# Nanobody mutants against the small subunit of pivalyl-CoA mutase

The target is the small subunit of pivalyl-CoA mutase, a bacterial enzyme. The site lies at its C-terminus, along the last helix and the proline-containing tail that follows.

Target sequence: MTGERKIRCLLGMLGTDVHTKGIRTLAQLFRDNGIEVVYLGEHNTVDGMVNAVIQEDVDLVGISFSIATYLHYAKELIDAMRARGVDHVPVMVGGLVHPDDHEPLRKLGVSGIFGPGSTTPEILAFVHSACLPPVQ

Starting nanobody: QLQLVESGGGLVQPGGSLRLSCEASGFSVSTRIMYWYRQAPGKQRELVAFILRDGTPIYADSVKGRFTISRDNAKNTVYLQMNSLRPEDTAIYYCVTSVREGGNVEMYWGKGTPVTVSS

This is the structural model for those sequences.
């Protein structure tokens, strides 16, 4: 037994976004690769998601977007995480994210951005690197 | 301070094998995630395989079953055993590591070792 705790990733969708195929596929990928998943699915509020981040002591938040309002929800989520003292937890976003929105998302505090062209090893490499302990 | 030195590249016929080595200095390979990336002419860099701190390997689909990543902690070296090589595997292969400095993940790249698979 290694003694190390598994990475715990919270996966979900915000607001009225109901296109769950991508997030279900990602949850299966993570579980198959030794990542623990707290699966929230669809119909989450920002406050509900931040409550889950705190209650489950997650290492990473993954949000899947398939609707045009994703910048609004990403901002609300990150602002709420800052207000509740959990903005140290990295946030990744995926789904139908326009390339022009990558820089705005990063400025909001999003740590990783993935779309239909992203590969399994790229996503897994991000999860493990973002959850590394800091060197200093 | 961190150095990654790749070796073992060369010219090989399709179906052949090569073993790449990456000797690290300035850190212990057992304390970091270690990666192999490759870049074919005219293409973007792509992740080939990586090995987690606990030794778990992860592979790109295009190389599963043909390539094996491993490490030798005593030699501070990471290996990529490449079997059943195809012309599509022709690329410069890079050894890479990541470190989290403050709030950012930084990637450190070796200079690369060229691999050509050609009849």
């Amino acid at each position: 037994m290694t003694g190390e705790r598994k990475i715990r990733c919270l996966l979900g969708m915000l607001g009225t976004d109901v296109h769950t195929k991508g997030i279900r596929t990602l949850a299966q990928l993570f579980r198959d690769n030794g990542i623990e998943v707290v699966y929230l699915g669809e119909h989450n509020t920002v406050d509900g998601m931040v409550n889950a981040v705190i209650q489950e002591d997650v290492d990473l938040v993954g949000i899947s977007f398939s609707i045009a309002t994703y910048l609004h929800y990403a901002k609300e989520l990150i602002d709420a995480m800052r207000a509740r003292g959990v903005d140290h937890v990295p946030v990744m976003v995926g789904g139908l994210v326009h390339p022009d929105d990558h820089e705005p998302l990063r400025k909001l505090g999003v740590s990783g951005i993935f779309g239909p062209g992203s590969t399994t090893p790229e996503i897994l490499a991000f999860v493990h690197s973002a959850c590394l302990p800091p060197v200093q | 301070q961190l150095q990654l030195v790749e070796s073992g590249g060369g010219l090989v016929q399709p179906g052949g094998s090569l073993r790449l080595s990456c000797e690290a200095s300035g850190f212990s390979v057992s304390t970091r995630i270690m990666y192999w990336y490759r870049q074919a002419p005219g293409k973007q860099r792509e992740l080939v395989a990586f090995i987690l701190r606990d030794g778990t390997p992860i592979y790109a689909d295009s190389v599963k079953g043909r390539f094996t990543i491993s490490r030798d902690n005593a030699k501070n070296t990471v290996y990529l055993q490449m079997n059943s090589l195809r012309p599509e595997d022709t690329a410069i292969y890079y050894c890479v590591t990541s470190v989290r400095e403050g709030g950012n993940v930084e990637m450190y790249w070796g200079k690369g070792t060229p691999v050509t698979v050609s009849s």

All structures and binding effects described here are computed predictions, not laboratory measurements. Residues are numbered sequentially along each chain, without an antibody numbering scheme.

On the target's helix, the nanobody's Leu47, Phe50 and Ile58 cover a nonpolar patch made of Pro121, Leu124 and Ala125. Binder Ile33 and Leu52 meet target His128, and binder Val105 rests on target Ser129. The tail, from Leu132 to Val135, lies against binder Ile33, Arg53, Val99 and Arg100.

Each mutant is built from and compared with the reference, meaning the best design so far, beginning with the starting nanobody.

## 1. Gly102Phe

Predicted binding strength for Gly102Phe is lower than for the reference. This CDR3 glycine only grazes target Pro134, and with phenylalanine the nanobody cannot be placed confidently. So faint a contact does little to explain the decline. Glycine stays.

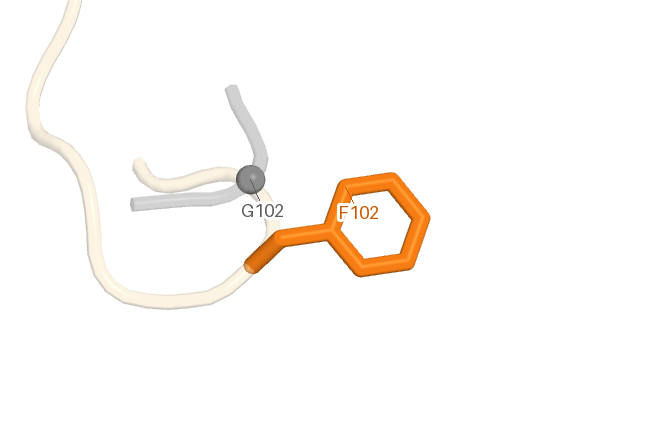
Gly102Phe is shown with no target residue near enough to draw; in close-ups, the old side chain is gray, the new one orange and target residues blue. Dashes in these pictures mark polar contacts in a single prediction; some don't hold up in repeat predictions, and the text doesn't count them.

## 2. Arg53His

For Arg53His, the modelled affinity declines. Arg53 in CDR2 leans on target Leu132, whereas the mutant has no reliable pose. Arginine's long aliphatic stem may reach the leucine in a way that a short, rigid histidine cannot. The reference stands.

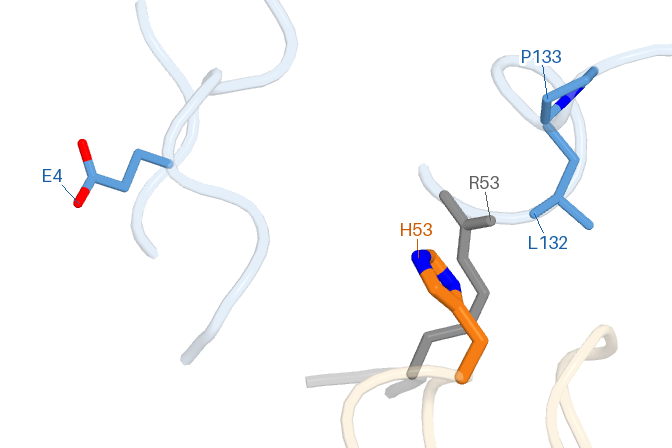
Arg53His is shown with target Glu4, Leu132 and Pro133.

## 3. Ile33Thr and Ile58Phe

Predicted affinity with Ile33Thr and Ile58Phe is severely compromised. In the reference, Ile33 in CDR1 touches target His128 and Leu132, and Ile58 in CDR2 meets target Leu124. The mutant's placement is uncertain. Threonine offers less nonpolar surface and phenylalanine needs more room, so either could be responsible. Both isoleucines stay.

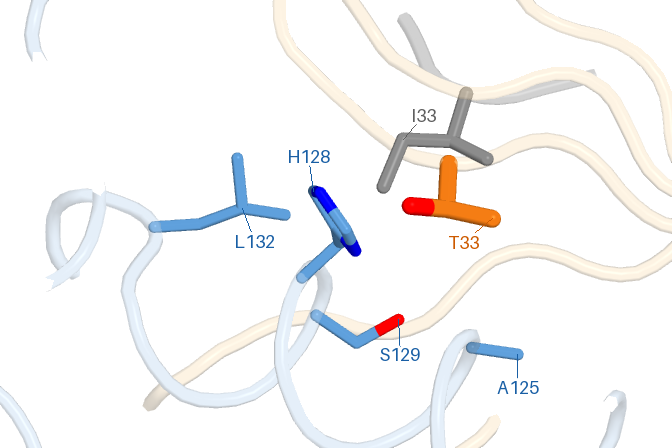
Ile33Thr is shown with target Ala125, His128, Ser129 and Leu132.

## 4. Val99His

Val99His amounts to a predicted setback. Val99 in CDR3 makes a hydrophobic contact with target Val135, and no dependable pose emerges with histidine. A larger, polar ring is probably a poorer partner for that small nonpolar side chain. Valine is retained.

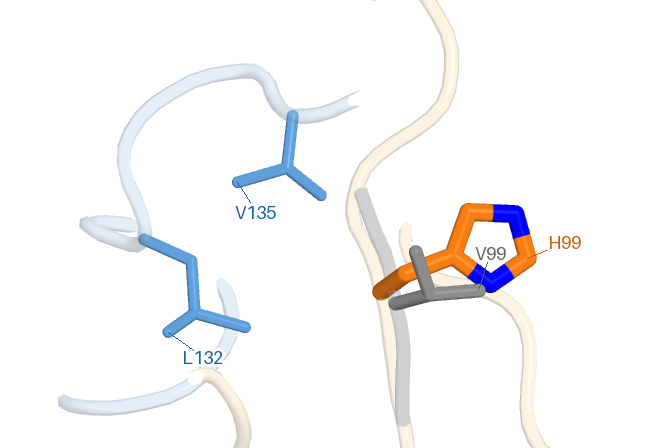
Val99His is shown with target Leu132 and Val135.

## 5. Glu101Tyr

Computed binding strength for Glu101Tyr is higher than for the reference. The CDR3 glutamate has no consistent contact with the target, while tyrosine settles against target Val135. Its aromatic ring likely covers nonpolar surface that a charged carboxylate is ill suited to bury. This mutant becomes the reference.

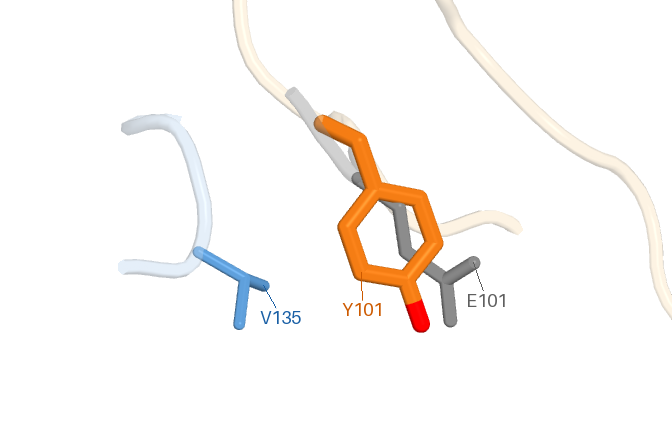
Glu101Tyr is shown with target Val135.

## 6. Gly102Phe

For Gly102Phe, now next to Tyr101, the predicted affinity declines again. This time the phenylalanine lies against target Pro134, which glycine only brushes. The contacts do not explain the loss, a reminder that extra packing need not improve a design. Glycine stays.

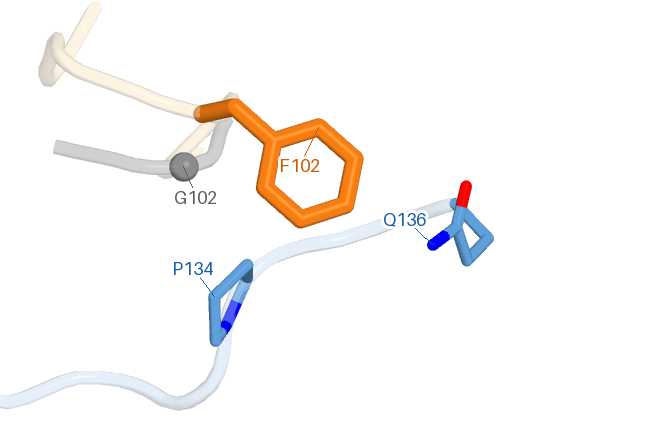
Gly102Phe is shown with target Pro134 and Gln136.

## 7. Leu52Arg

Expected affinity with Leu52Arg is heavily compromised. Leu52 in CDR2 sits against target His128, and arginine leaves the complex poorly defined. A long, charged side chain is probably hard to accommodate where a compact hydrocarbon meets the helix. Leucine remains.

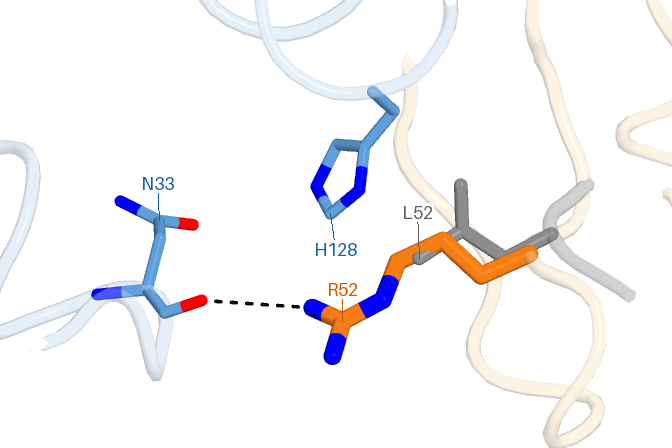
Leu52Arg is shown with target Asn33 and His128.

## 8. Arg100Pro

Arg100Pro is a large predicted setback. In the current reference, Arg100 in CDR3 hydrogen-bonds to the backbone of target His88, Ala130 and Leu132 and lies along Leu132 and Pro134. Its own backbone pairs with that of target Val135. The mutant has no trustworthy pose, plausibly because proline cannot donate hydrogen bonds, has little reach and restricts the loop's shape. The replacement is dropped.

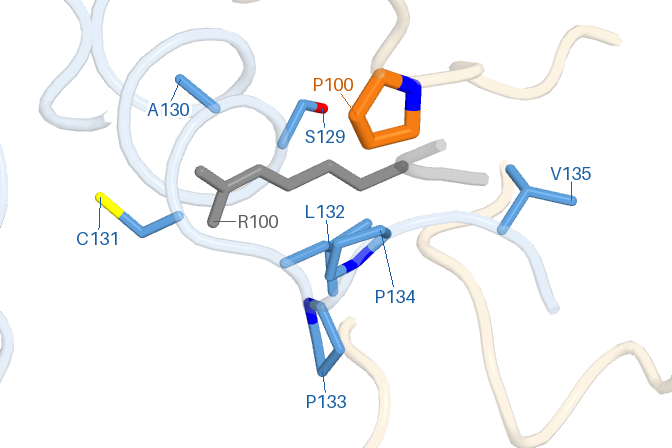
Arg100Pro is shown with the target stretch from Ser129 to Val135.

## 9. Tyr59Phe and Arg100His

Modelled binding strength for Tyr59Phe with Arg100His is far lower than for the reference. Tyr59 in CDR2 only skims target Pro121, while binder Arg100 is closely engaged with the tail. The mutant cannot be positioned reliably. Histidine's shorter reach is the likelier cause, although neither replacement is tested alone. Neither is kept.

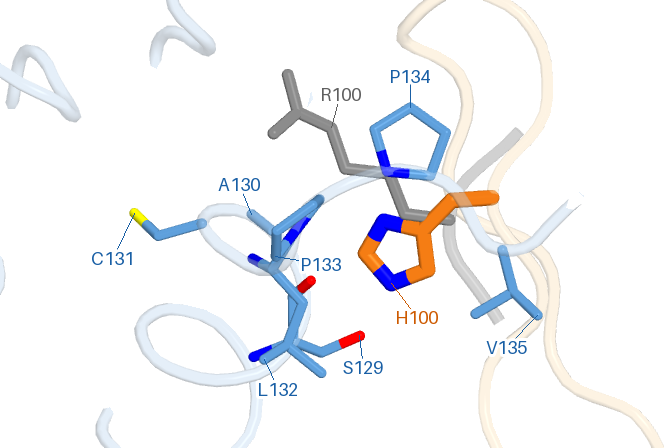
Arg100His is shown with target residues Ser129 through Val135.

## 10. Val105Gln

For Val105Gln, the computed affinity declines sharply. Val105 in CDR3 rests on target Ser129 near the end of the helix, and glutamine yields no convincing pose. A longer, polar side chain may fit this close contact poorly. The reference is unchanged.

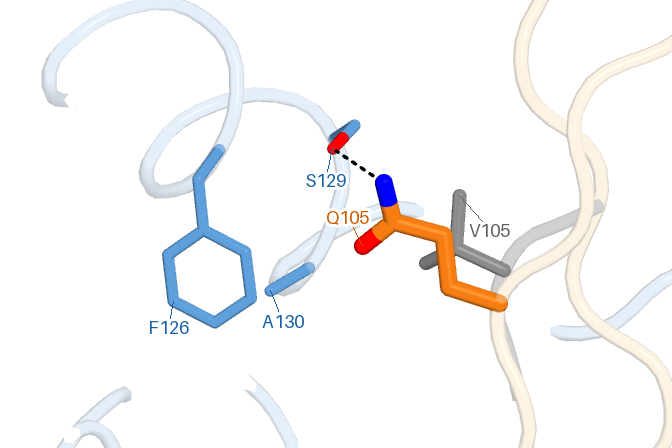
Val105Gln is shown with target Phe126, Ser129 and Ala130.

## 11. Val105Ser

Predicted affinity with Val105Ser is also badly compromised. Valine's packing against target Ser129 again gives way to an uncertain pose. Because a smaller and a larger polar residue both fare poorly, excess size cannot be the whole reason. Valine's branched, nonpolar surface probably matters, even against a polar partner, and it stays.

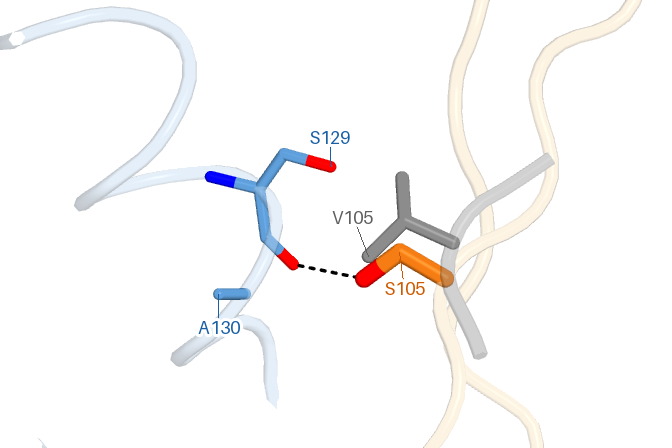
Val105Ser is shown with target Ser129 and Ala130.

## 12. Phe50Arg

Phe50Arg comes out as a major setback for predicted binding. Phe50 in CDR2 spans target Pro121, Leu124 and Ala125, and with arginine the nanobody's position is unresolved. This face of the helix offers hydrocarbon side chains, so trading a ring for a charge likely sacrifices packing without gaining a polar partner. Phenylalanine is retained.

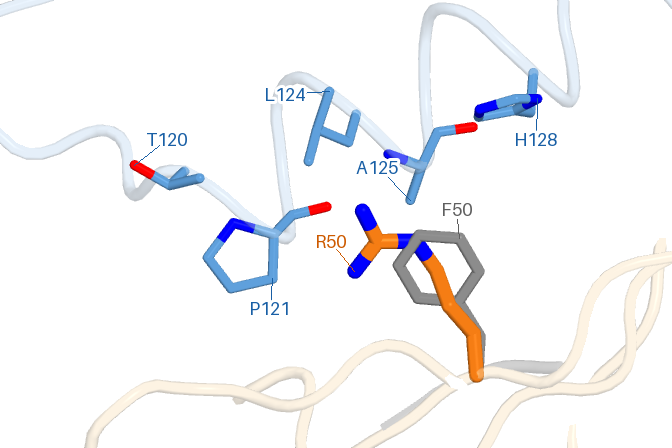
Phe50Arg, laid onto the reference's pose, is shown with target Thr120, Pro121, Leu124, Ala125 and His128.

## 13. Ser98Lys

Expected binding strength for Ser98Lys is far lower than for the reference. Ser98 in CDR3 makes only glancing contact with target Ser129 and Leu132, yet the mutant has no credible pose. A small residue can matter by leaving room, and a long, charged lysine may crowd the interface. Serine stays.

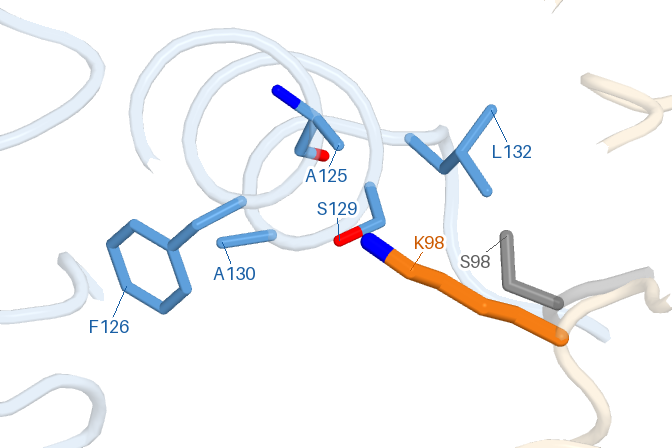
Ser98Lys, superimposed on the reference's pose, is shown with target Ala125, Phe126, Ser129, Ala130 and Leu132.

## 14. Asn104Leu and Glu106Asp

For Asn104Leu with Glu106Asp, the modelled affinity declines. Neither CDR3 position contacts the target consistently, before or after, so the contacts offer no explanation. Both flank binder Val105, and either might alter how the loop presents it. The pair is dropped.

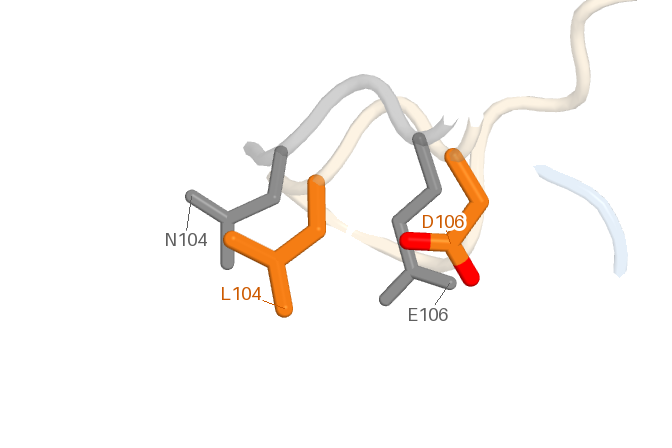
Asn104Leu and Glu106Asp are shown with no target residue close enough to draw.

## 15. Phe50Val and Arg100Phe

Computed affinity with Phe50Val and Arg100Phe is severely compromised. The reference uses Phe50 to cover the target's helix and Arg100 to hydrogen-bond to its backbone, and the mutant lacks a well-defined pose. Valine covers less surface, and a phenylalanine side chain cannot donate those bonds. Either loss could contribute, and neither replacement is kept.

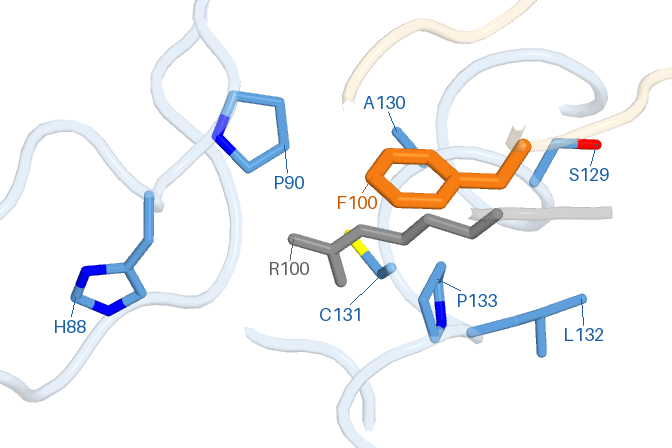
Arg100Phe is shown with target His88, Pro90 and Ser129 through Pro133.

## 16. Gly102Arg

Gly102Arg is predicted to be a roughly neutral change. Like glycine, arginine merely brushes target Pro134. The position evidently tolerates a large residue, so the trouble with phenylalanine may lie in its rigid, hydrophobic ring. With no clear gain, the reference keeps glycine.

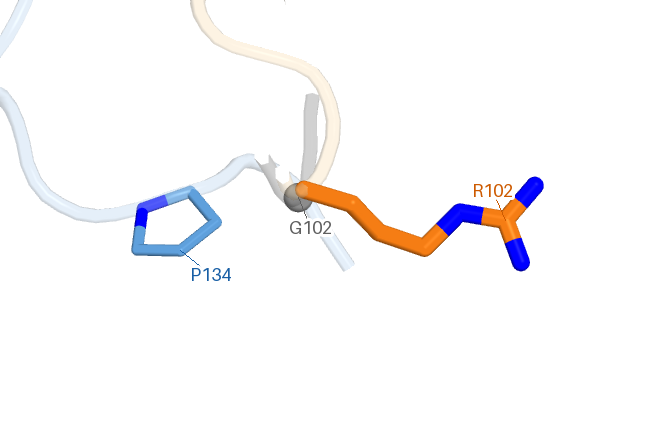
Gly102Arg is shown with target Pro134.

## 17. Arg32His

Predicted binding strength for Arg32His is far higher than for the reference. Neither residue at this CDR1 position keeps a contact with the target, so the contacts leave the gain unexplained. An indirect effect on the loop that carries binder Ile33 is one possibility. The mutant becomes the reference, holding both His32 and Tyr101.

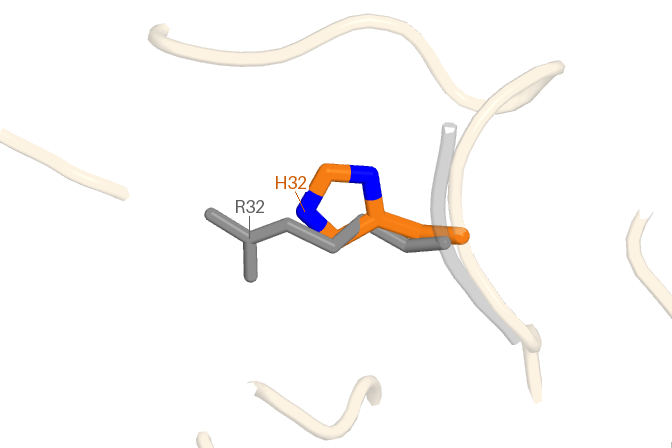
Arg32His is shown with no target residue near enough to include.

## 18. Arg100Lys and Gly103Ala

For Arg100Lys with Gly103Ala, the modelled affinity improves. Like arginine in the current reference, lysine hydrogen-bonds to the backbone of target Ala130 and Leu132, lies along Leu132 and Pro134, and pairs backbone to backbone with Val135. It also rests against target Pro133. Its flexible stem and positive tip appear to fill the same role as arginine's. Binder position 103 has no lasting target contact with either residue, but alanine could stiffen CDR3, so the gain cannot be assigned to one replacement. Both are kept.

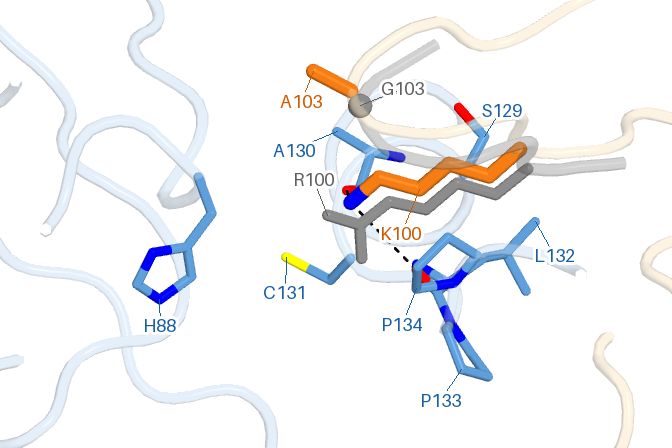
Arg100Lys and Gly103Ala are shown with target His88 and Ser129 through Pro134.

## The resulting design and what the target favors

The best design overall carries Arg32His, Arg100Lys, Glu101Tyr and Gly103Ala. Its predicted binding is far better than that of the starting nanobody, and its interface is modelled with confidence.

Final sequence: QLQLVESGGGLVQPGGSLRLSCEASGFSVSTHIMYWYRQAPGKQRELVAFILRDGTPIYADSVKGRFTISRDNAKNTVYLQMNSLRPEDTAIYYCVTSVKYGANVEMYWGKGTPVTVSS

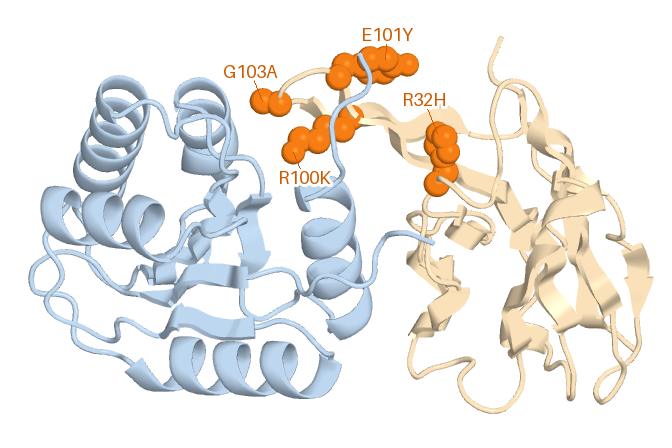
The whole final complex is shown with the target pale blue, the binder pale orange and the side chains that differ from the start as orange spheres.

Along the target's helix, the predictions favor well-fitted nonpolar side chains. The binder's aromatic Phe50, with Leu47 and Ile58, covers target Pro121, Leu124 and Ala125, while its aliphatic Ile33, Leu52 and Val105 cover target His128 and Ser129. The evidence is clearest at binder positions 50, 52 and 105, each of which is changed alone.

Along the tail, they favor a long, flexible, positively charged hydrogen-bond donor, lysine or arginine, at binder position 100 to reach the target's backbone. Around it, binder Arg53 supplies a long stem against target Leu132, and binder Val99 and Tyr101 supply nonpolar surface against target Val135. Away from direct contact, histidine is preferred to arginine at binder position 32.

On the binder, the predictions argue against charge at 50 or 52, polar residues at 105, histidine at 53 or 99, lysine at 98, phenylalanine at 102 and proline at 100. Histidine and phenylalanine at 100 also look unfavorable, although each appears only alongside another replacement.